# Minibinder mutations against a Timonella senegalensis SRPBCC protein

A lone arginine stands out among the acidic and hydrophobic residues of this site on the SRPBCC domain-containing protein from Timonella senegalensis. The starting binder had three helices and 88 residues.

Target sequence: MSRTDTATRIVPAEAPQAFAALTSKDALETWLPPTGMTGKIEDFDASVGGGYRMTLTLDDESLATGKTNATQDVVNVKYLEIVENEKIVQGGSFETEDPSFADGMTMTWTLEPTRRGTQVTVRADNVPDAIDQEDHITGLNSSLDNLARYLGE

Starting binder: MIDELDLNLSEDRLKLFMKIFRKNFRKYIEERQKAPIRPSKEESRKLMEEFIDEFQEEMKEHGFDLDKILSDEFILKLIRMFLLSFFL

Co-folded model of the target and the binder:
Amino acid sequence: MSRTDTATRIVPAEAPQAFAALTSKDALETWLPPTGMTGKIEDFDASVGGGYRMTLTLDDESLATGKTNATQDVVNVKYLEIVENEKIVQGGSFETEDPSFADGMTMTWTLEPTRRGTQVTVRADNVPDAIDQEDHITGLNSSLDNLARYLGE
Amino acid sequence: MIDELDLNLSEDRLKLFMKIFRKNFRKYIEERQKAPIRPSKEESRKLMEEFIDEFQEEMKEHGFDLDKILSDEFILKLIRMFLLSFFL
């Protein structure tokens, strides 16, 4: 039985605008990196069968010193299904030799219009046991907050 | 994930360590939510330093002596693991 973690939030934008933030390189680089990190996307192709490679680095230069260039964290994302303005399914995995993270996750984003914006739900399936569920759900909510802030400026 | 940190702590001490870390890390996240989504390097550094200082102070209150260890690659690894848990 694989683990599933879910978070949901209403963002202050119409569904097409929220959808664009999930499929735009510049948007993803702005809102998707975890709070405290900067992300850079390479090989971007937001179509089914395409994807991107994001390299993450810590914002605090004193902690990221300097020797840790070899410790950049890299995530590979693949778009598995795209229903315009409604749903995006992605496979995501870390480039790591840590067996705790050897399996990838499946992320499903659903967008439902509401009177006050768009309800965005993210569901992560096949979440590795090594990632604590409470931490991960806190992180998914933080990512949704970043998305809302990006869209509402 | 936590077991890979090589802290050489009993299970109970490790749970307490992580409880204190999560408590202070969530405060850090809350403070970052008050800043712009992409804050300045100076602002980002100040927030991280406050988090680390508060975390280390509370650790000392519970009998942990991690000053040197937590200021090195170990703290960096721990922070990265938690931030990456927030990703995807």

All structures and binding changes described here were computed, and none was measured. Each design added mutations to the parent sequence, meaning the best binder up to that point.

## R22->H, R38->Y, R45->N and I52->F

Versus the parent sequence, this design was predicted to bind worse. Binder R22 had formed salt bridges with target D132 and D135, and R38 had hydrogen-bonded to the target backbone. Binder R45 and I52 had rested on target D60 and L63, respectively. The mutant could not be placed reliably, leaving its contacts and the cause uncertain.

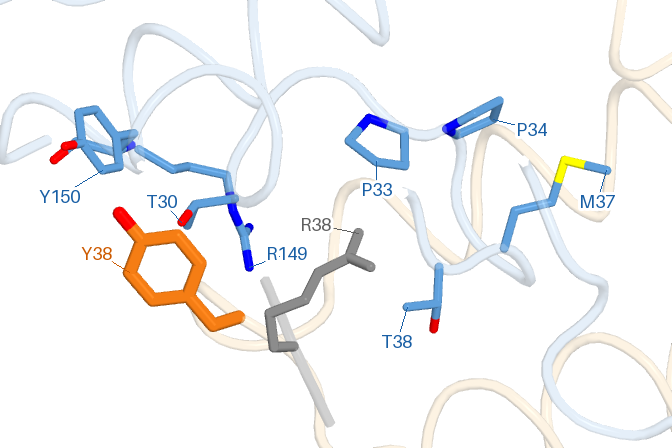
R38->Y near target T30, P34 and M37, with the old side chain gray, the new one orange and target residues blue. Dashes in these pictures mark polar contacts in a single prediction; the text counts only contacts that most of the models share.

## S85->I

The predicted effect of S85->I, in the third helix, was to strengthen binding. Serine had only grazed target I131 and H136, whereas isoleucine packed against both, plus F101 and D135. The branched hydrophobic side chain probably filled space that serine left open. The mutation was kept.

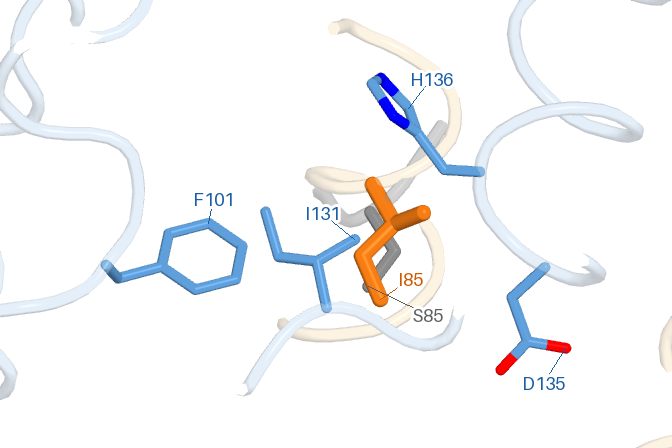
S85->I with target F101, I131, D135 and H136.

## S44->D

The S44->D mutation, in the second helix, compromised predicted affinity. Serine had hydrogen-bonded to target D59. Aspartate replaced that bond with a negative charge beside another, so repulsion was the likely cause.

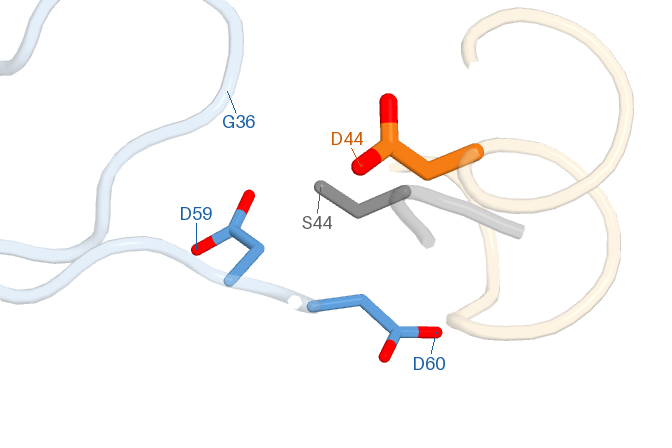
S44->D beside target D59 and D60.

## R45->K and L76->A

This pair was predicted to bind better than the parent sequence. Binder K45 still lay against target D60 but lacked arginine's salt bridge. In the third helix, A76 retained contact with target L63 and gave up L58. These losses did not explain the improvement, though binder Q33 gained a hydrogen bond to target D145. Both mutations were carried forward.

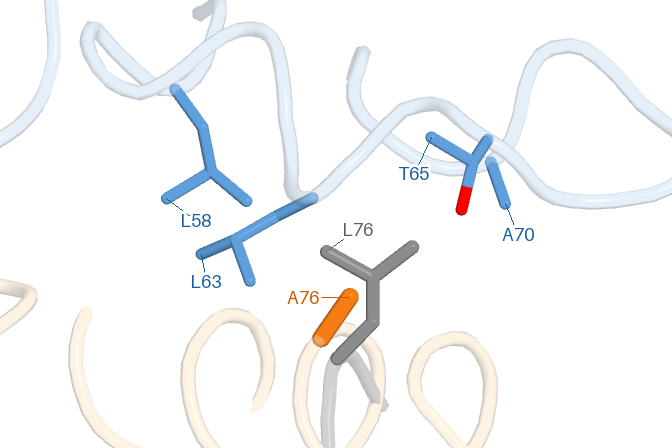
L76->A near target L58 and L63.

## I37->A and K45->R

Together, I37->A and K45->R weakened modelled binding. In the loop after the first helix, isoleucine had packed against target W31 and N146, while alanine merely brushed R149. The restored binder R45 touched target D60, as lysine had. Lost loop packing may have mattered, but neither mutation was tested alone.

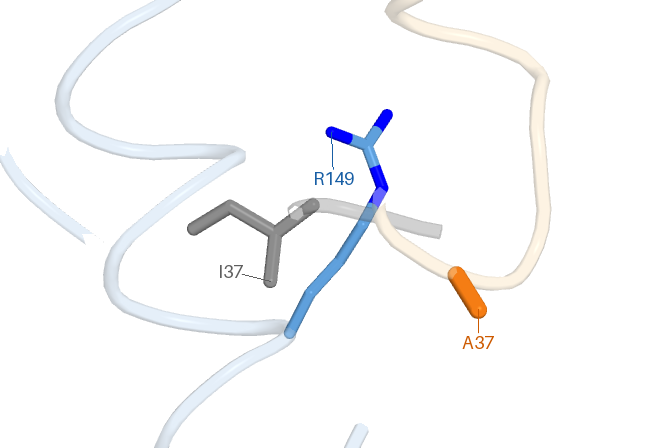
I37->A near target R149, with the old binder overlaid on the new pose.

## Q33->F, K45->L, L84->I and L88->P

These mutations severely compromised predicted affinity. Binder L88, the last residue, had packed against target F94, F101 and M105 and made a backbone hydrogen bond to H136. Proline, which has no backbone NH and restricts the chain, instead met target L32, W109 and S143.

Binder F33 lost glutamine's hydrogen bond to target D145, L45 put a hydrophobic group against target D59 and D60, and I84 kept leucine's partners. The displaced terminus was one plausible cause among several.

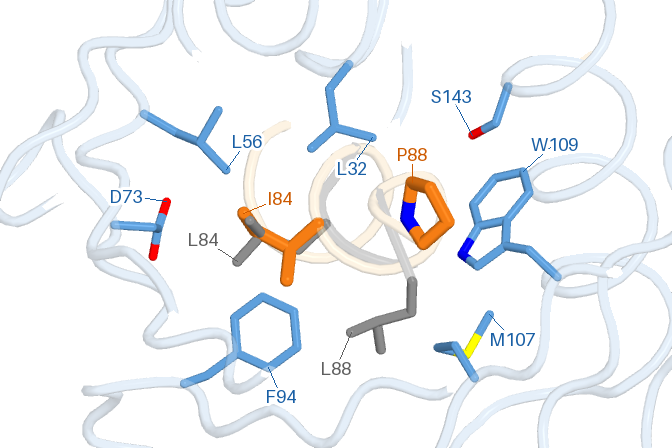
L88->P and L84->I among target L32, D73, F94, W109 and S143.

## E4->D, E73->L, L83->W and I85->W

Compared with the parent sequence, this design was expected to bind worse. Binder W85 touched only target I131, losing isoleucine's contacts with D135 and H136, which suggested a ring too bulky to fit. Binder W83 stayed on target P34 and M37, D4 remained near the like-charged target D98, and position 73 stayed peripheral.

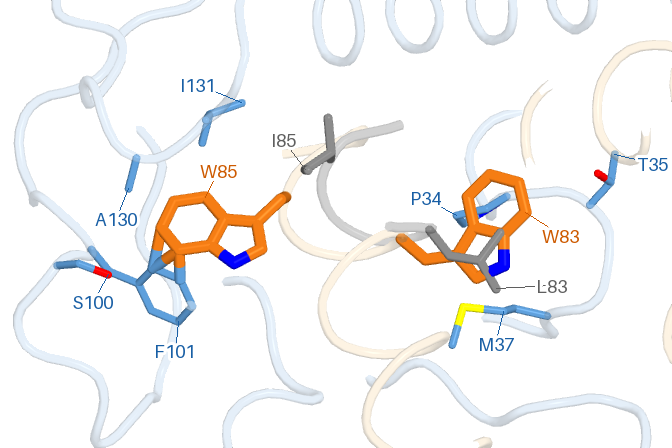
I85->W and L83->W near target P34, M37 and I131.

## R32->M

In the first helix, R32->M left predicted binding about as it was. Both side chains packed against target T35, so the positive charge appeared dispensable. The parent sequence was retained.

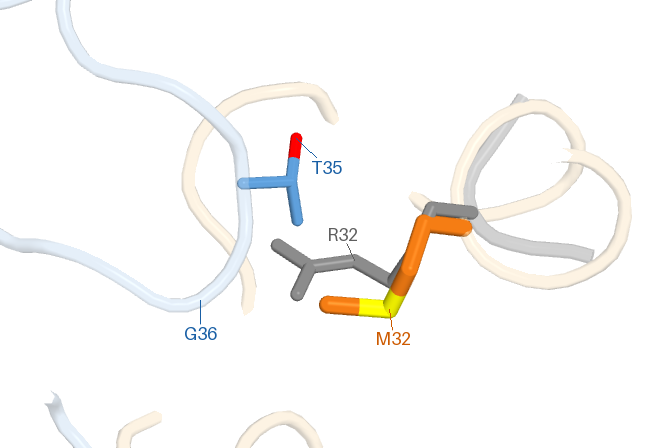
R32->M beside target T35 and G36.

## R32->A and I37->K

The pair boosted predicted affinity. Binder A32 kept its contact with target T35, and K37 gave up isoleucine's packing on target W31 and N146. Both new residues made backbone hydrogen bonds to target R149, the site's arginine. Binder Y28 also gained hydrogen bonds to the backbone of target T35 and G36. The loop region may have settled into a better polar fit, and both mutations were kept.

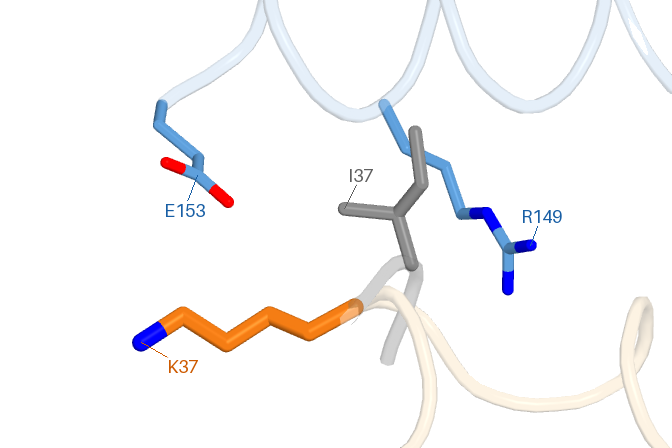
I37->K near target R149 and E153, with the old binder overlaid on the new pose.

## Q33->M and R38->L

This design was predicted to bind about as well as the parent sequence. Binder M33 packed against target S142 and D145, where glutamine had made hydrogen bonds. Binder L38 exchanged arginine's bonds to the target backbone for packing on target T30, W31, N146, R149 and Y150. Packing seemingly offset the lost polar contacts, but neither mutation was adopted.

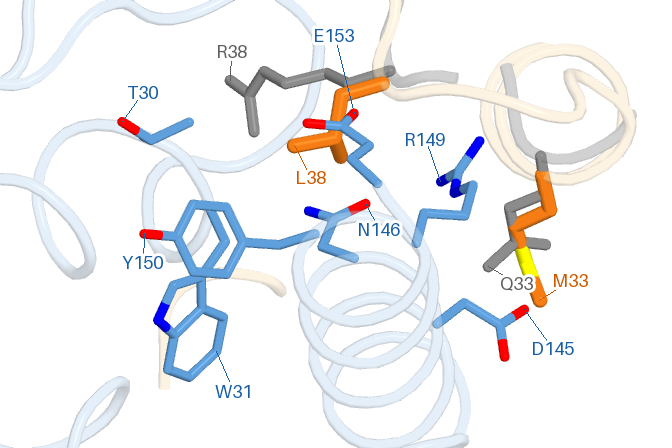
R38->L and Q33->M near target T30, W31, D145, R149 and Y150.

## E4->H and Y28->F

These mutations left computed binding essentially unchanged and were set aside. Binder H4 removed a like charge near target D98 but found no steady partner. Without tyrosine's hydroxyl, binder F28 packed on target T35 in place of hydrogen-bonding to the backbone there. Those bonds therefore seemed replaceable.

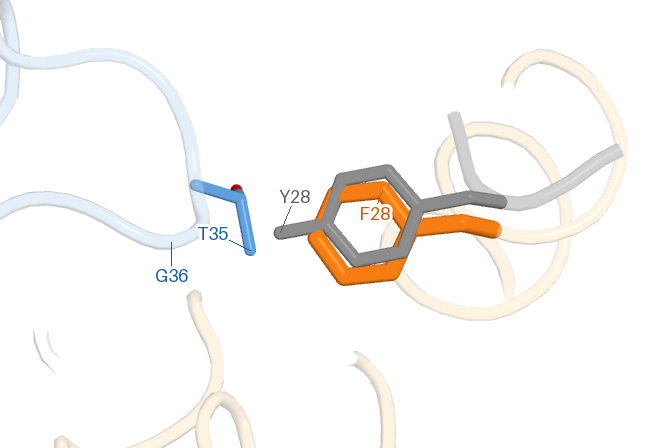
Y28->F beside target T35 and G36.

## P39->L and M48->F

This combination compromised modelled affinity. Binder P39 had rested on target T35, and leucine made no lasting contact. In the second helix, F48 packed against target D60 and L63, which methionine had only skimmed. Removing proline may have loosened the loop, although the larger ring could also have shifted the helix.

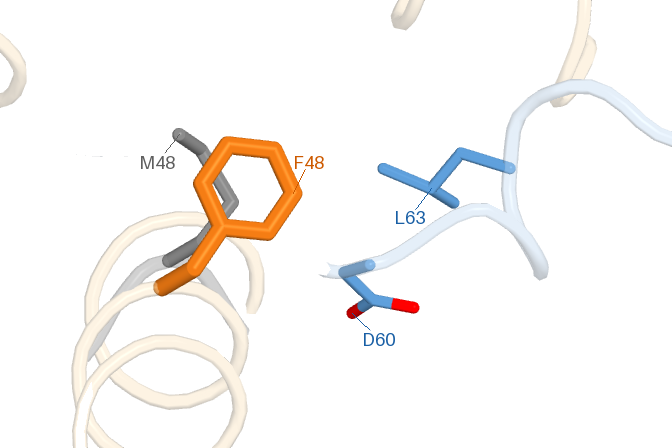
M48->F against target D60 and L63.

## P36->Q and L88->H

The design was expected to bind about as well as the parent sequence, which was retained. Loop position 36 stayed in marginal contact with target R149. Binder H88 kept leucine's packing on target F94 and M105 but lost F101, suggesting that the terminus could accommodate a polar ring.

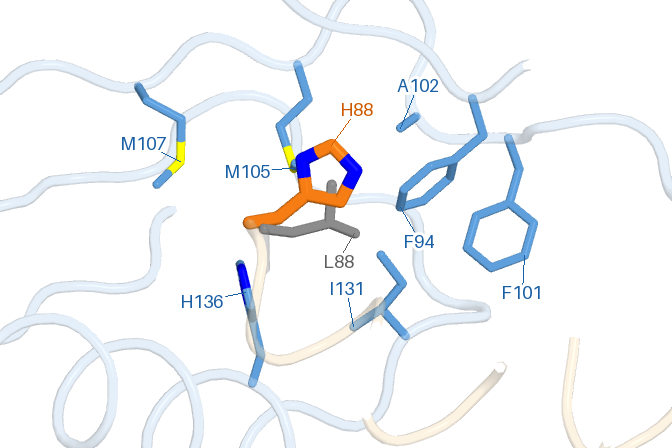
L88->H among target F94, F101 and M105.

## M81->Q

M81->Q left predicted binding much the same and was not kept. This third-helix methionine had scarcely reached target D98 and F101, and glutamine made no steady contact, so there was probably little to lose.

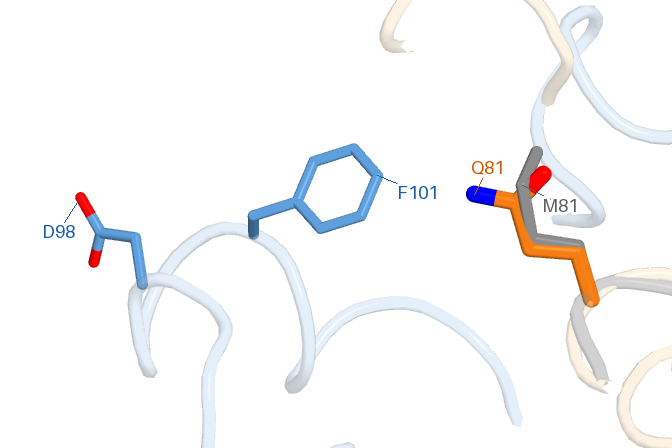
M81->Q near target D98 and F101.

## A32->K and E49->S

These mutations compromised predicted affinity. Binder K32 preserved alanine's contacts with target T35 and R149. In the second helix, S49 removed a like charge near target D60, but also the packing against it. Binder Y28 lost its hydrogen bonds to the target backbone, yet Y28->F had suggested they were replaceable. The contacts offered no clear explanation.

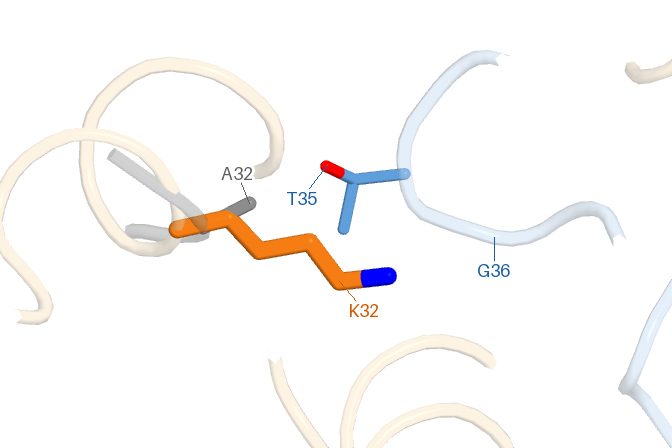
A32->K beside target T35 and G36.

## M1->L, D72->N, F87->L and L88->M

Versus the parent sequence, this design was predicted to bind better. Binder M88 kept leucine's packing on target F94, F101 and M105, and added P128, I131 and H136, with a backbone hydrogen bond to the last. The smaller binder L87 retained target L32, P34, L56 and F94 while releasing M54 and V75.

Binder L1 held on to target F101 and added packing and a backbone hydrogen bond with S100, while N72 remained peripheral. Flexible methionine may have fitted the hydrophobic pocket more fully, but no mutation was isolated. All were kept.

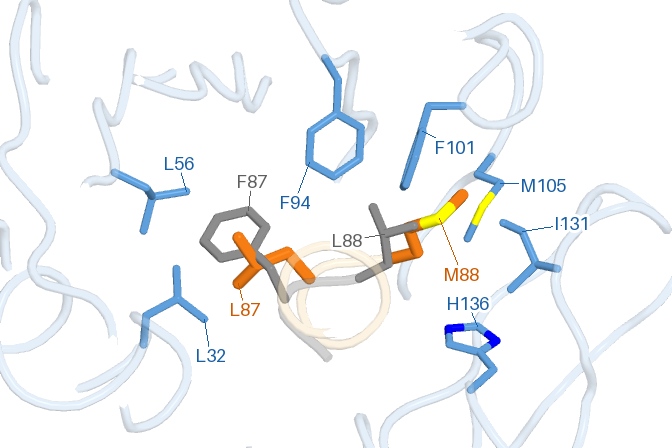
L88->M and F87->L among target L32, L56, F94, F101, M105 and H136.

## The resulting binder and what the target favors

The last design was the best overall, with a confidently modelled interface and far better predicted binding than the start. It carried M1->L, R32->A, I37->K, R45->K, D72->N, L76->A, S85->I, F87->L and L88->M.

Final binder: LIDELDLNLSEDRLKLFMKIFRKNFRKYIEEAQKAPKRPSKEESKKLMEEFIDEFQEEMKEHGFDLDKILSNEFIAKLIRMFLLIFLM

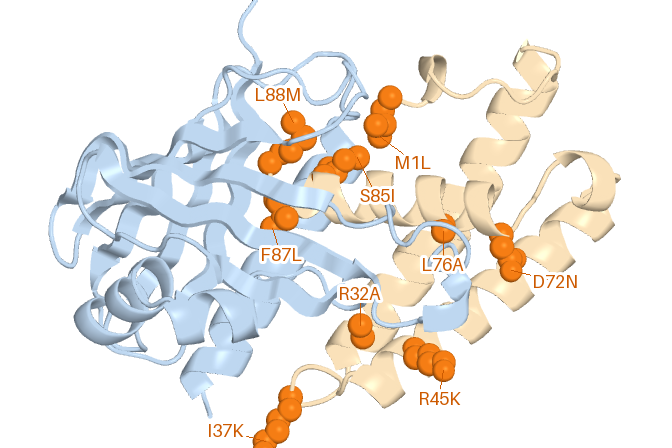
The final complex, with the target pale blue, the binder pale orange and side chains that differ from the start as orange spheres.

The predictions favored a hydrophobic core at binder positions 83 to 88, against target P34, L56, F94, F101, M105 and I131. Isoleucine at 85 was the only gain traced to a single mutation. Leucine at 87 and methionine at 88 belonged to the best combination.

Around that core, the models favored backbone hydrogen bonds to target R149, with alanine at binder position 32 and lysine at 37. Binder R22 and R26 paired with the acidic target helix around D135, while S44 and K45 met the target's acidic D59 to E61 loop. Binder positions 28, 33, 38 and 81 tolerated the substitutions in the neutral designs.

The clearest thing to avoid was a negative charge at binder position 44. Tryptophan at 85, proline at 88 and loss of P39 also accompanied weaker predicted binding, though only in combination with other mutations.